# Substitutions in an antibody Fv against a Nocardioides reductase family protein

The target is a nitroreductase/quinone reductase family protein from an unclassified Nocardioides.

Target sequence: MAVFGHTPLTRLANRRLTRMVGRGRGPSFIRLLTVTGRRTGRPHTTPVVPVVRGADRWLVAAYGEVGWVRNARAAGVVTLSRGDTAETLRAVEVGPAEAVPVLRAYRALRPAGWVVRSHLAFGPRSSDAEIAAVAARHPVFRLVPR

Starting Fv, numbered sequentially along each chain: VH: QVQLVQSGAEVKKPGSSVKVSCKASGYTSIFDDAHWVRQAPGQGLEWIGYINPNFGLLEYNQKFKDKATITADESTNTAYMELSSLRSEDTAVYYCARGPGVAIYWGQGTLVTVSS VL: DIQMTQSPSTLSASVGDRVTITCSASSSIEDVHWYQQKPGKAPKLLIYTTDNLASGVPARFSGSGSGTEFTLTISSLQPDDFATYYCHQTEDDPSTFGQGTKVEVK

Backbone model:
Amino acid sequence: MAVFGHTPLTRLANRRLTRMVGRGRGPSFIRLLTVTGRRTGRPHTTPVVPVVRGADRWLVAAYGEVGWVRNARAAGVVTLSRGDTAETLRAVEVGPAEAVPVLRAYRALRPAGWVVRSHLAFGPRSSDAEIAAVAARHPVFRLVPR
Amino acid sequence: QVQLVQSGAEVKKPGSSVKVSCKASGYTSIFDDAHWVRQAPGQGLEWIGYINPNFGLLEYNQKFKDKATITADESTNTAYMELSSLRSEDTAVYYCARGPGVAIYWGQGTLVTVSS
Amino acid sequence: DIQMTQSPSTLSASVGDRVTITCSASSSIEDVHWYQQKPGKAPKLLIYTTDNLASGVPARFSGSGSGTEFTLTISSLQPDDFATYYCHQTEDDPSTFGQGTKVEVK
């Protein structure tokens, strides 16, 4: 947490998204991610854009190893919610072979990929090997029913 | 820097309608909403509603739901507000503004005068 | 709806005075924003999220508060500061402004 600064406007934007999505409003592709804090035991909630491919879903750590990533590793379970619906899922960190196509899909999302592409050190023409190297700094979790 | 330029002042008769435009130039965030705010003569600021076409968001203050229609043209980075069934009490300066709820950038205002 | 009530409605002050404007919310909120407006001009953002100065705003402006009570302070009033000031909440729709506080020359 202290490694990365937060701008007041970015925090305001995220609080606004969190309120809208919590009421079942706002962009339909956004979910609230809730994870038990590994040190506090308290829930921490943040808006996320899951990568969806058929029945499968993933979370991408676009900003690297931030608090929710460490909490998800420790807890092994997360909650995705929107409005009155919520589901508890196992969060399974994946290796580079599975992470590469997920990172490509994430970067290509509109508008979420546009927001984060400056933080992902690869482009649309990058090789799988280049993206696999990036995956080391951007953990990917597969979301699996409990 | 973002600049917001609104269409010019309008003089309208009761019962007619008016459409105000607000063109943004410079860099805008995809998280920024395009807001409309009213200021009647000698009075304070009153929020009308906002649109964010990037996220498909459109919300109105209930007071203005039957009065105002907010639209946007993403390709020209222009927001619009149409006021219908104009009455003398609709006489006001109408501002557009941009920001993530907070109004960071403001247009110059458009005076709409409704008189018989 | 969250109502924002400013106090005072009008304030007479002299250059060099310390000016304090308060804004009360009808229910607890995290942050307010403050705008300055001069006659015939659009509002200008002064402070966002309670205590962050907008770009180009002089350091004599400051904000504070939490819950339902927020303040804007001008530590030493300057001639350029005679204007109307508005607080604004953006945490619940409809977003709402205070009724305004006119700071005028004594």

All structures and outcomes here are computed, with each verdict resting on a predicted interface score and none on an experiment.

## Round 1: light H33Y and light T90D

Light H33Y with light T90D is far inferior by the score to the starting design, which remains the baseline. In that design, light H33 in CDR-L1 rests against target L12, and light T90 in CDR-L3 makes a backbone hydrogen bond to target R19. The variant cannot be placed reliably on the target. A larger ring may crowd the leucine, or the new carboxylate may be poorly accommodated, but there are no contacts to test either idea.

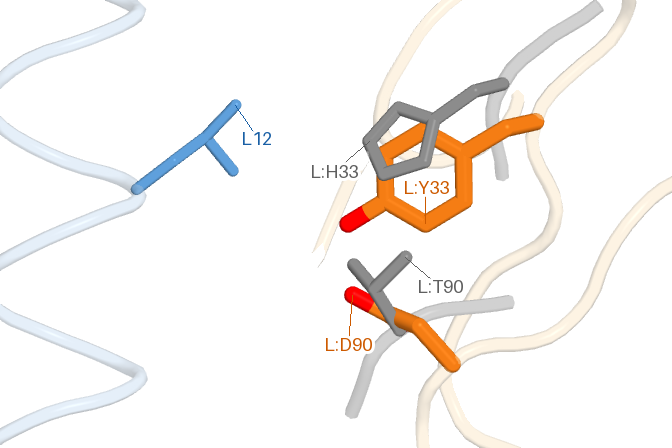
Light H33Y and T90D with target L12, showing old side chains in gray, new ones in orange and the target in blue. Throughout, dashed lines are the polar contacts of just the one model drawn; some don't hold up in repeat predictions, and the text doesn't count them.

## Round 2: heavy D33A and light D93R

Combining heavy D33A and light D93R gives a greatly inferior score. Heavy D33 in CDR-H1 forms a salt bridge with target R16, which light D93 in CDR-L3 only grazes. The prediction finds no dependable arrangement for the variant. Removing acidic groups and adding a positive charge beside an arginine-rich helix probably spoils the electrostatic match.

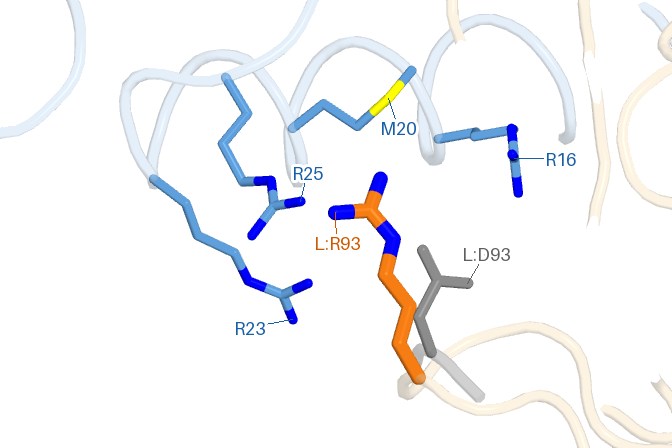
Light D93R, overlaid on the baseline pose, with target R16, M20, R23 and R25.

## Round 3: heavy L57T and light T90Y

By the score, heavy L57T with light T90Y is inferior. Heavy L57 in CDR-H2 lies across target M20, G26 and P27, whereas the shorter, more polar threonine reaches only G26. Light Y90 keeps the backbone hydrogen bond to target R19 and adds both packing and a hydrogen bond with target R16. Those additions do not make the pair an improvement, and either substitution could carry the cost.

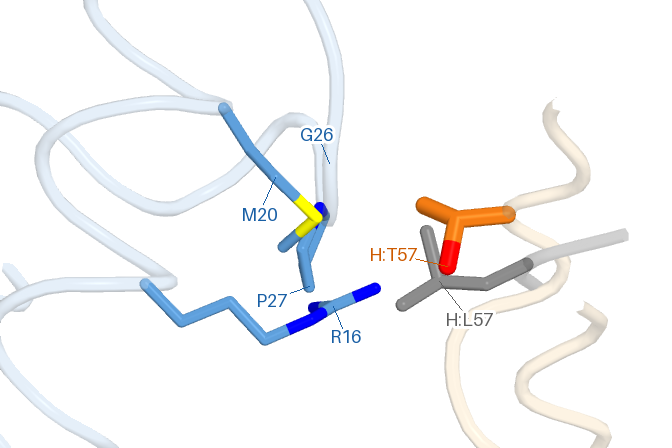
Heavy L57T with target R16, M20, G26 and P27.

## Round 4: heavy I30F and heavy L57G

Heavy I30F and heavy L57G leave the score essentially unchanged and are not kept. In CDR-H1, heavy I30 meets target P111 and V115, while phenylalanine retains only P111. Heavy G57 gives up the leucine's contacts altogether.

Elsewhere, heavy F31 gains target L17, heavy F55 trades target P111 for M20, and light E91 stops packing against target R19. The new contacts may offset the losses. The leucine at heavy 57 thus appears dispensable here, which cautions against blaming round 3 on lost packing alone.

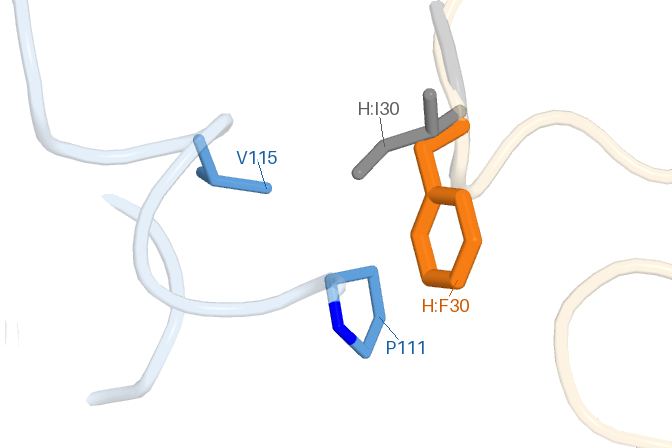
Heavy I30F with target P111 and V115.

## Round 5: heavy I104F and light D92E

The variant carrying heavy I104F and light D92E is inferior by the score. Heavy 104 in CDR-H3 contacts target L9 with either side chain. The clearer change is in CDR-L3, where light D92 pairs with target R23 but glutamate finds no lasting partner, and light E91 loses its backbone hydrogen bond to target R19. Since charge is conserved, side-chain length may matter at light 92.

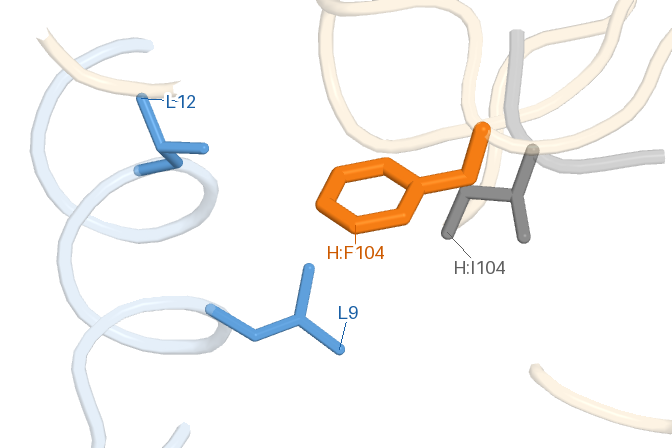
Heavy I104F with target L9 and L12.

## Round 6: heavy L57F and heavy P100I

An inferior score follows from heavy L57F with heavy P100I. Heavy F57 keeps target M20 and P27 and exchanges G26 for L17. In CDR-H3, heavy I100 meets target A13 just as proline does. These contacts do not explain the decline, although losing proline could loosen the loop.

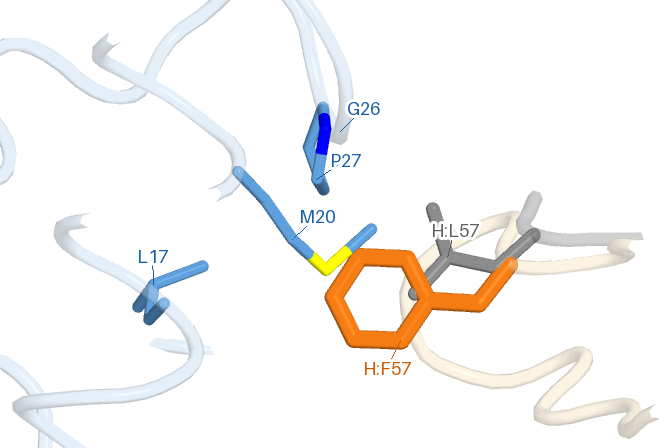
Heavy L57F with target L17, M20, G26 and P27.

## Round 7: heavy N54G and heavy F55W

Heavy N54G with heavy F55W is superior by the score, and both CDR-H2 substitutions enter the baseline. Heavy F55 contacts target P27, F29 and P111. Tryptophan keeps these and extends to target V3, F4, I30, A112 and V115, while heavy F31 lets go of target V115.

The larger indole seems to fill a nonpolar patch assembled from distant parts of the target sequence. Heavy 54 only brushes target P111 before and after, but glycine may give the loop freedom to seat the ring, so the gain belongs to the pair.

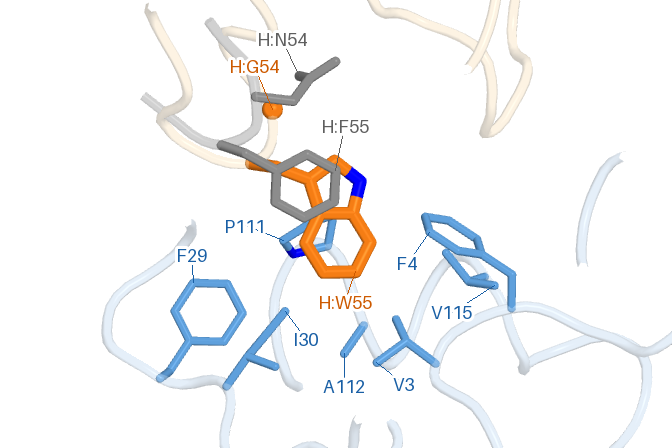
Heavy N54G and F55W with target V3, F4, F29, I30, P111, A112 and V115.

## Round 8: heavy P100A and light D31S

Against the new baseline, heavy P100A with light D31S is far inferior by the score. Heavy P100 now only skims target L9, L12, A13 and R16, while light D31 in CDR-L1 forms a salt bridge with target R15. No trustworthy pose emerges for the variant. Serine cannot supply the charge, and proline may shape CDR-H3 even while making little contact, so both losses are plausible causes.

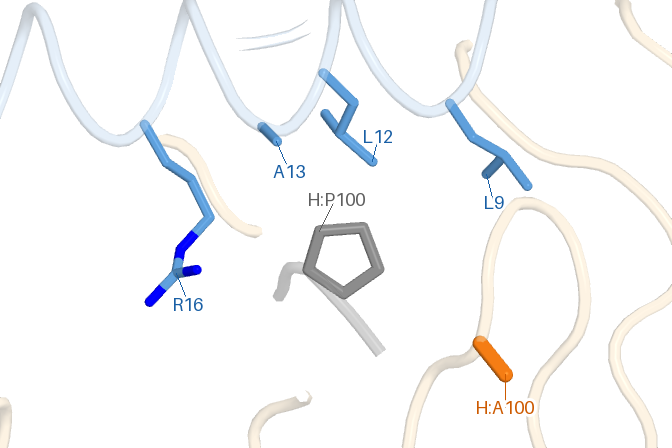
Heavy P100A, overlaid on the baseline pose, with target L9, L12, A13 and R16.

## Round 9: heavy D33F and light H33F

With heavy D33F and light H33F, the score is greatly inferior. The original residues provide the salt bridge to target R16 and packing against target L12, respectively, and the variant's placement is too uncertain to read new contacts. The result echoes rounds 1 and 2, suggesting a need for the acid at heavy 33, a poor fit for larger rings at light 33, or both.

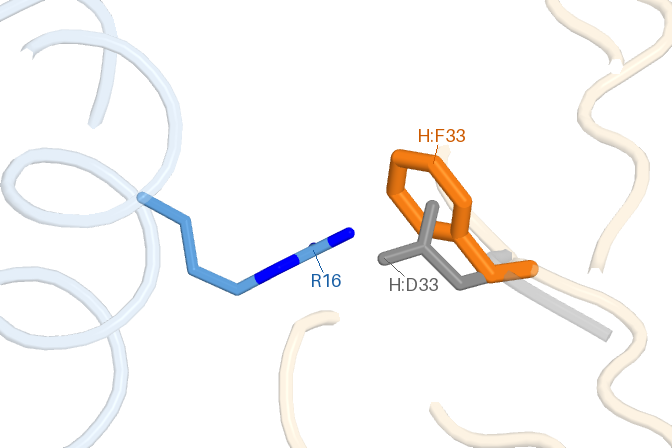
Heavy D33F, overlaid on the baseline pose, with target R16.

## Round 10: heavy W55M and light Y48W

Heavy W55M paired with light Y48W proves inferior by the score. Methionine touches only target L17 and P27, abandoning most of the tryptophan's patch. Light 48, a framework position, shifts from target L9 to P8 and L12.

Heavy E59 loses its salt bridge to target R25, and light T90 and E91 lose their backbone hydrogen bonds to target R19. New contacts, including a salt bridge from light E30 to target R19, fail to compensate. Taken with round 7, this suggests that heavy 55 needs a broad ring as well as hydrophobicity.

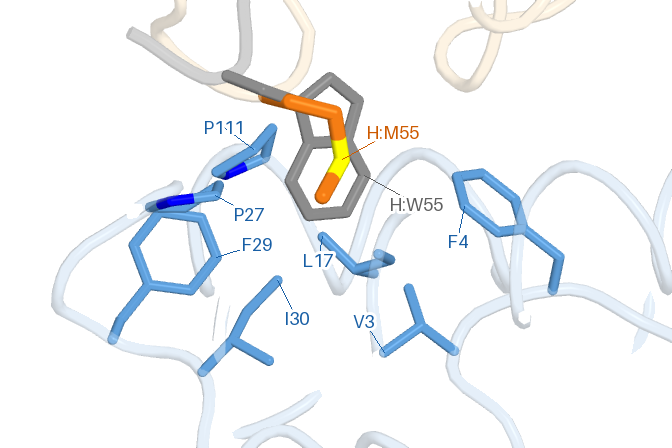
Heavy W55M with target V3, F4, L17, P27, F29, I30 and P111.

## Round 11: heavy F31L and heavy G101V

Together, heavy F31L and heavy G101V earn a superior score and are carried forward. Heavy F31 has no stable partner in the preceding baseline, whereas leucine reaches target F4. Heavy G101 scarcely meets target R16, but valine settles against L12, A13 and R16 on one face of the target helix. Both aliphatic side chains plausibly cover underused surface, though their contributions cannot be separated.

Around them, heavy V102 moves from target L12 to L9, light T49 gains target P8, and light E91 forms a salt bridge with target R15. Heavy W55 releases target P27, and heavy L57 releases target G26.

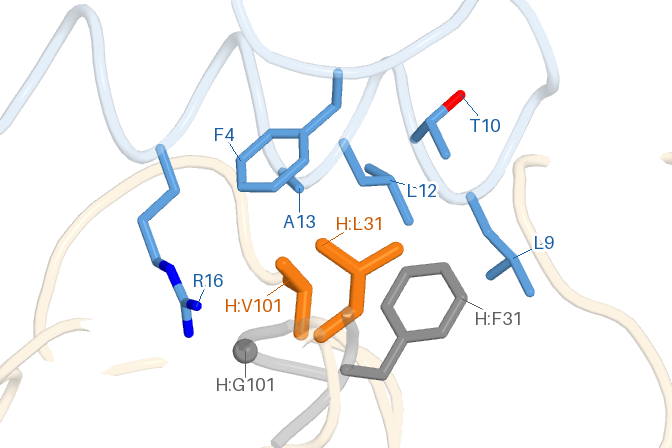
Heavy F31L and G101V with target F4, L9, T10, L12, A13 and R16.

## Round 12: heavy D33R and heavy G54L

The score rates heavy D33R with heavy G54L inferior to the updated baseline. Arginine replaces the salt bridge to target R16 with a nearby positive charge, while heavy L54 makes fuller contact with target P111. Heavy Y50 loses its packing against target R16, and light H33 and Y48 lose target L12 and P8, respectively. Despite some contacts gained elsewhere, the missing ion pair is the likeliest cost, perhaps compounded by repulsion.

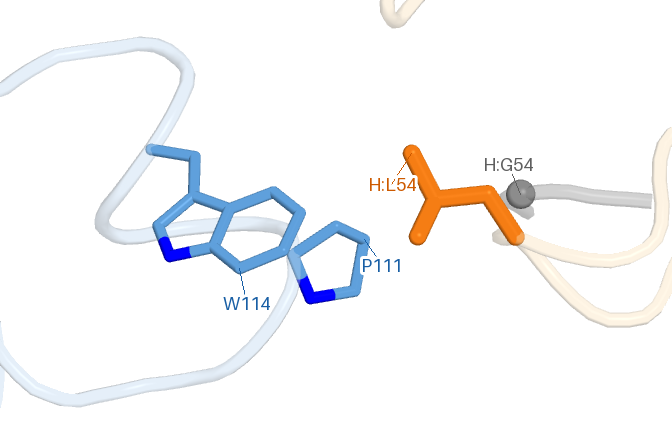
Heavy G54L with target P111 and W114.

## Round 13: heavy D33S and light D93T

Heavy D33S and light D93T yield an inferior score. Serine has no persistent contact in place of the salt bridge to target R16. Light D93, by now paired with target R19, gives way to a threonine that hydrogen-bonds to target R16.

Heavy E59 also forms a salt bridge with target R16, but heavy Y50, heavy P100 and light H33 lose packing along the helix. Substitute partners for this arginine apparently do not make up for the original aspartates.

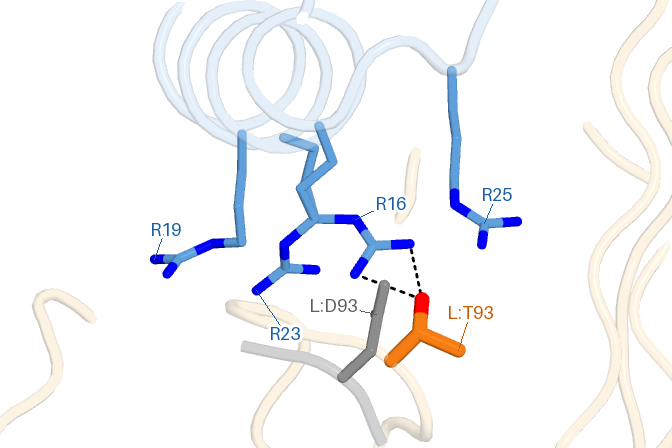
Light D93T with target R16, R19, R23 and R25.

## Round 14: heavy V102L and light E30S

Heavy V102L with light E30S scores about level with the baseline and is not adopted. Leucine keeps the valine's contact with target L9 and adds L12, and heavy I104 regains target L9. Light E30 lies against target R15 without a salt bridge in this baseline, and serine hardly reaches it. Either a small gain and loss cancel, or both positions tolerate these changes.

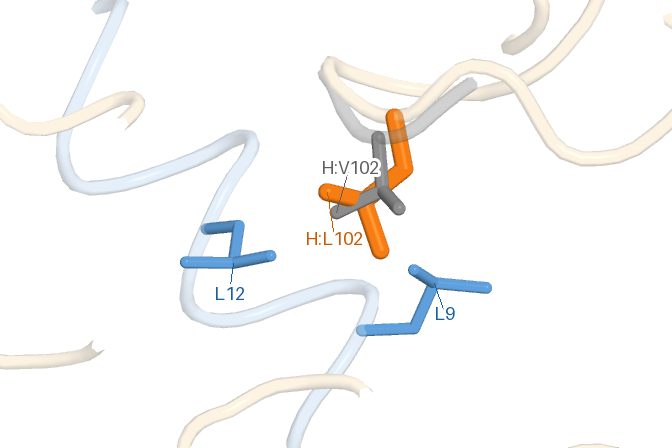
Heavy V102L with target L9 and L12.

## The design with heavy F31L, N54G, F55W and G101V

The best design overall combines the substitutions of rounds 7 and 11 with an unchanged light chain. It is far superior to the start by the score, and its interface is predicted with confidence.

Final sequence: VH: QVQLVQSGAEVKKPGSSVKVSCKASGYTSILDDAHWVRQAPGQGLEWIGYINPGWGLLEYNQKFKDKATITADESTNTAYMELSSLRSEDTAVYYCARGPVVAIYWGQGTLVTVSS VL: DIQMTQSPSTLSASVGDRVTITCSASSSIEDVHWYQQKPGKAPKLLIYTTDNLASGVPARFSGSGSGTEFTLTISSLQPDDFATYYCHQTEDDPSTFGQGTKVEVK

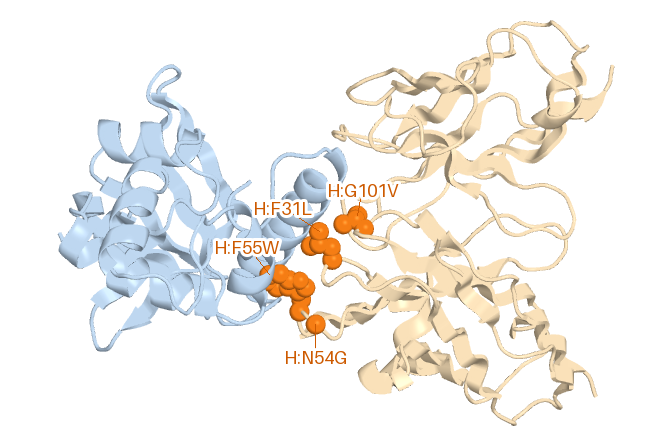
The final complex, with the target in pale blue, the binder in pale orange and the side chains that differ from the start as orange spheres.

## What this target asks of a binder

The predictions favor acidic side chains facing the target's arginines. Heavy D33 pairs with target R16, light D31 and E91 with target R15, light D92 with target R19 and R23, light D93 with target R19, and heavy E59 with target R25. Heavy D33 has the most consistent support, since every variant replacing it is inferior, although each also carries another substitution.

They also favor well-fitted nonpolar packing. Tryptophan at heavy 55, beside glycine at heavy 54, spans the patch around target F4, F29 and P111. Leucine at heavy 31 meets target F4, and valine at heavy 101 covers the helix at target L12, A13 and R16.

The modelled results argue against positive charge near target R16, larger rings at light 33, a smaller side chain at heavy 55, a longer acid at light 92, and replacing heavy P100 or light T90. Each of these cautions is inferred from paired substitutions.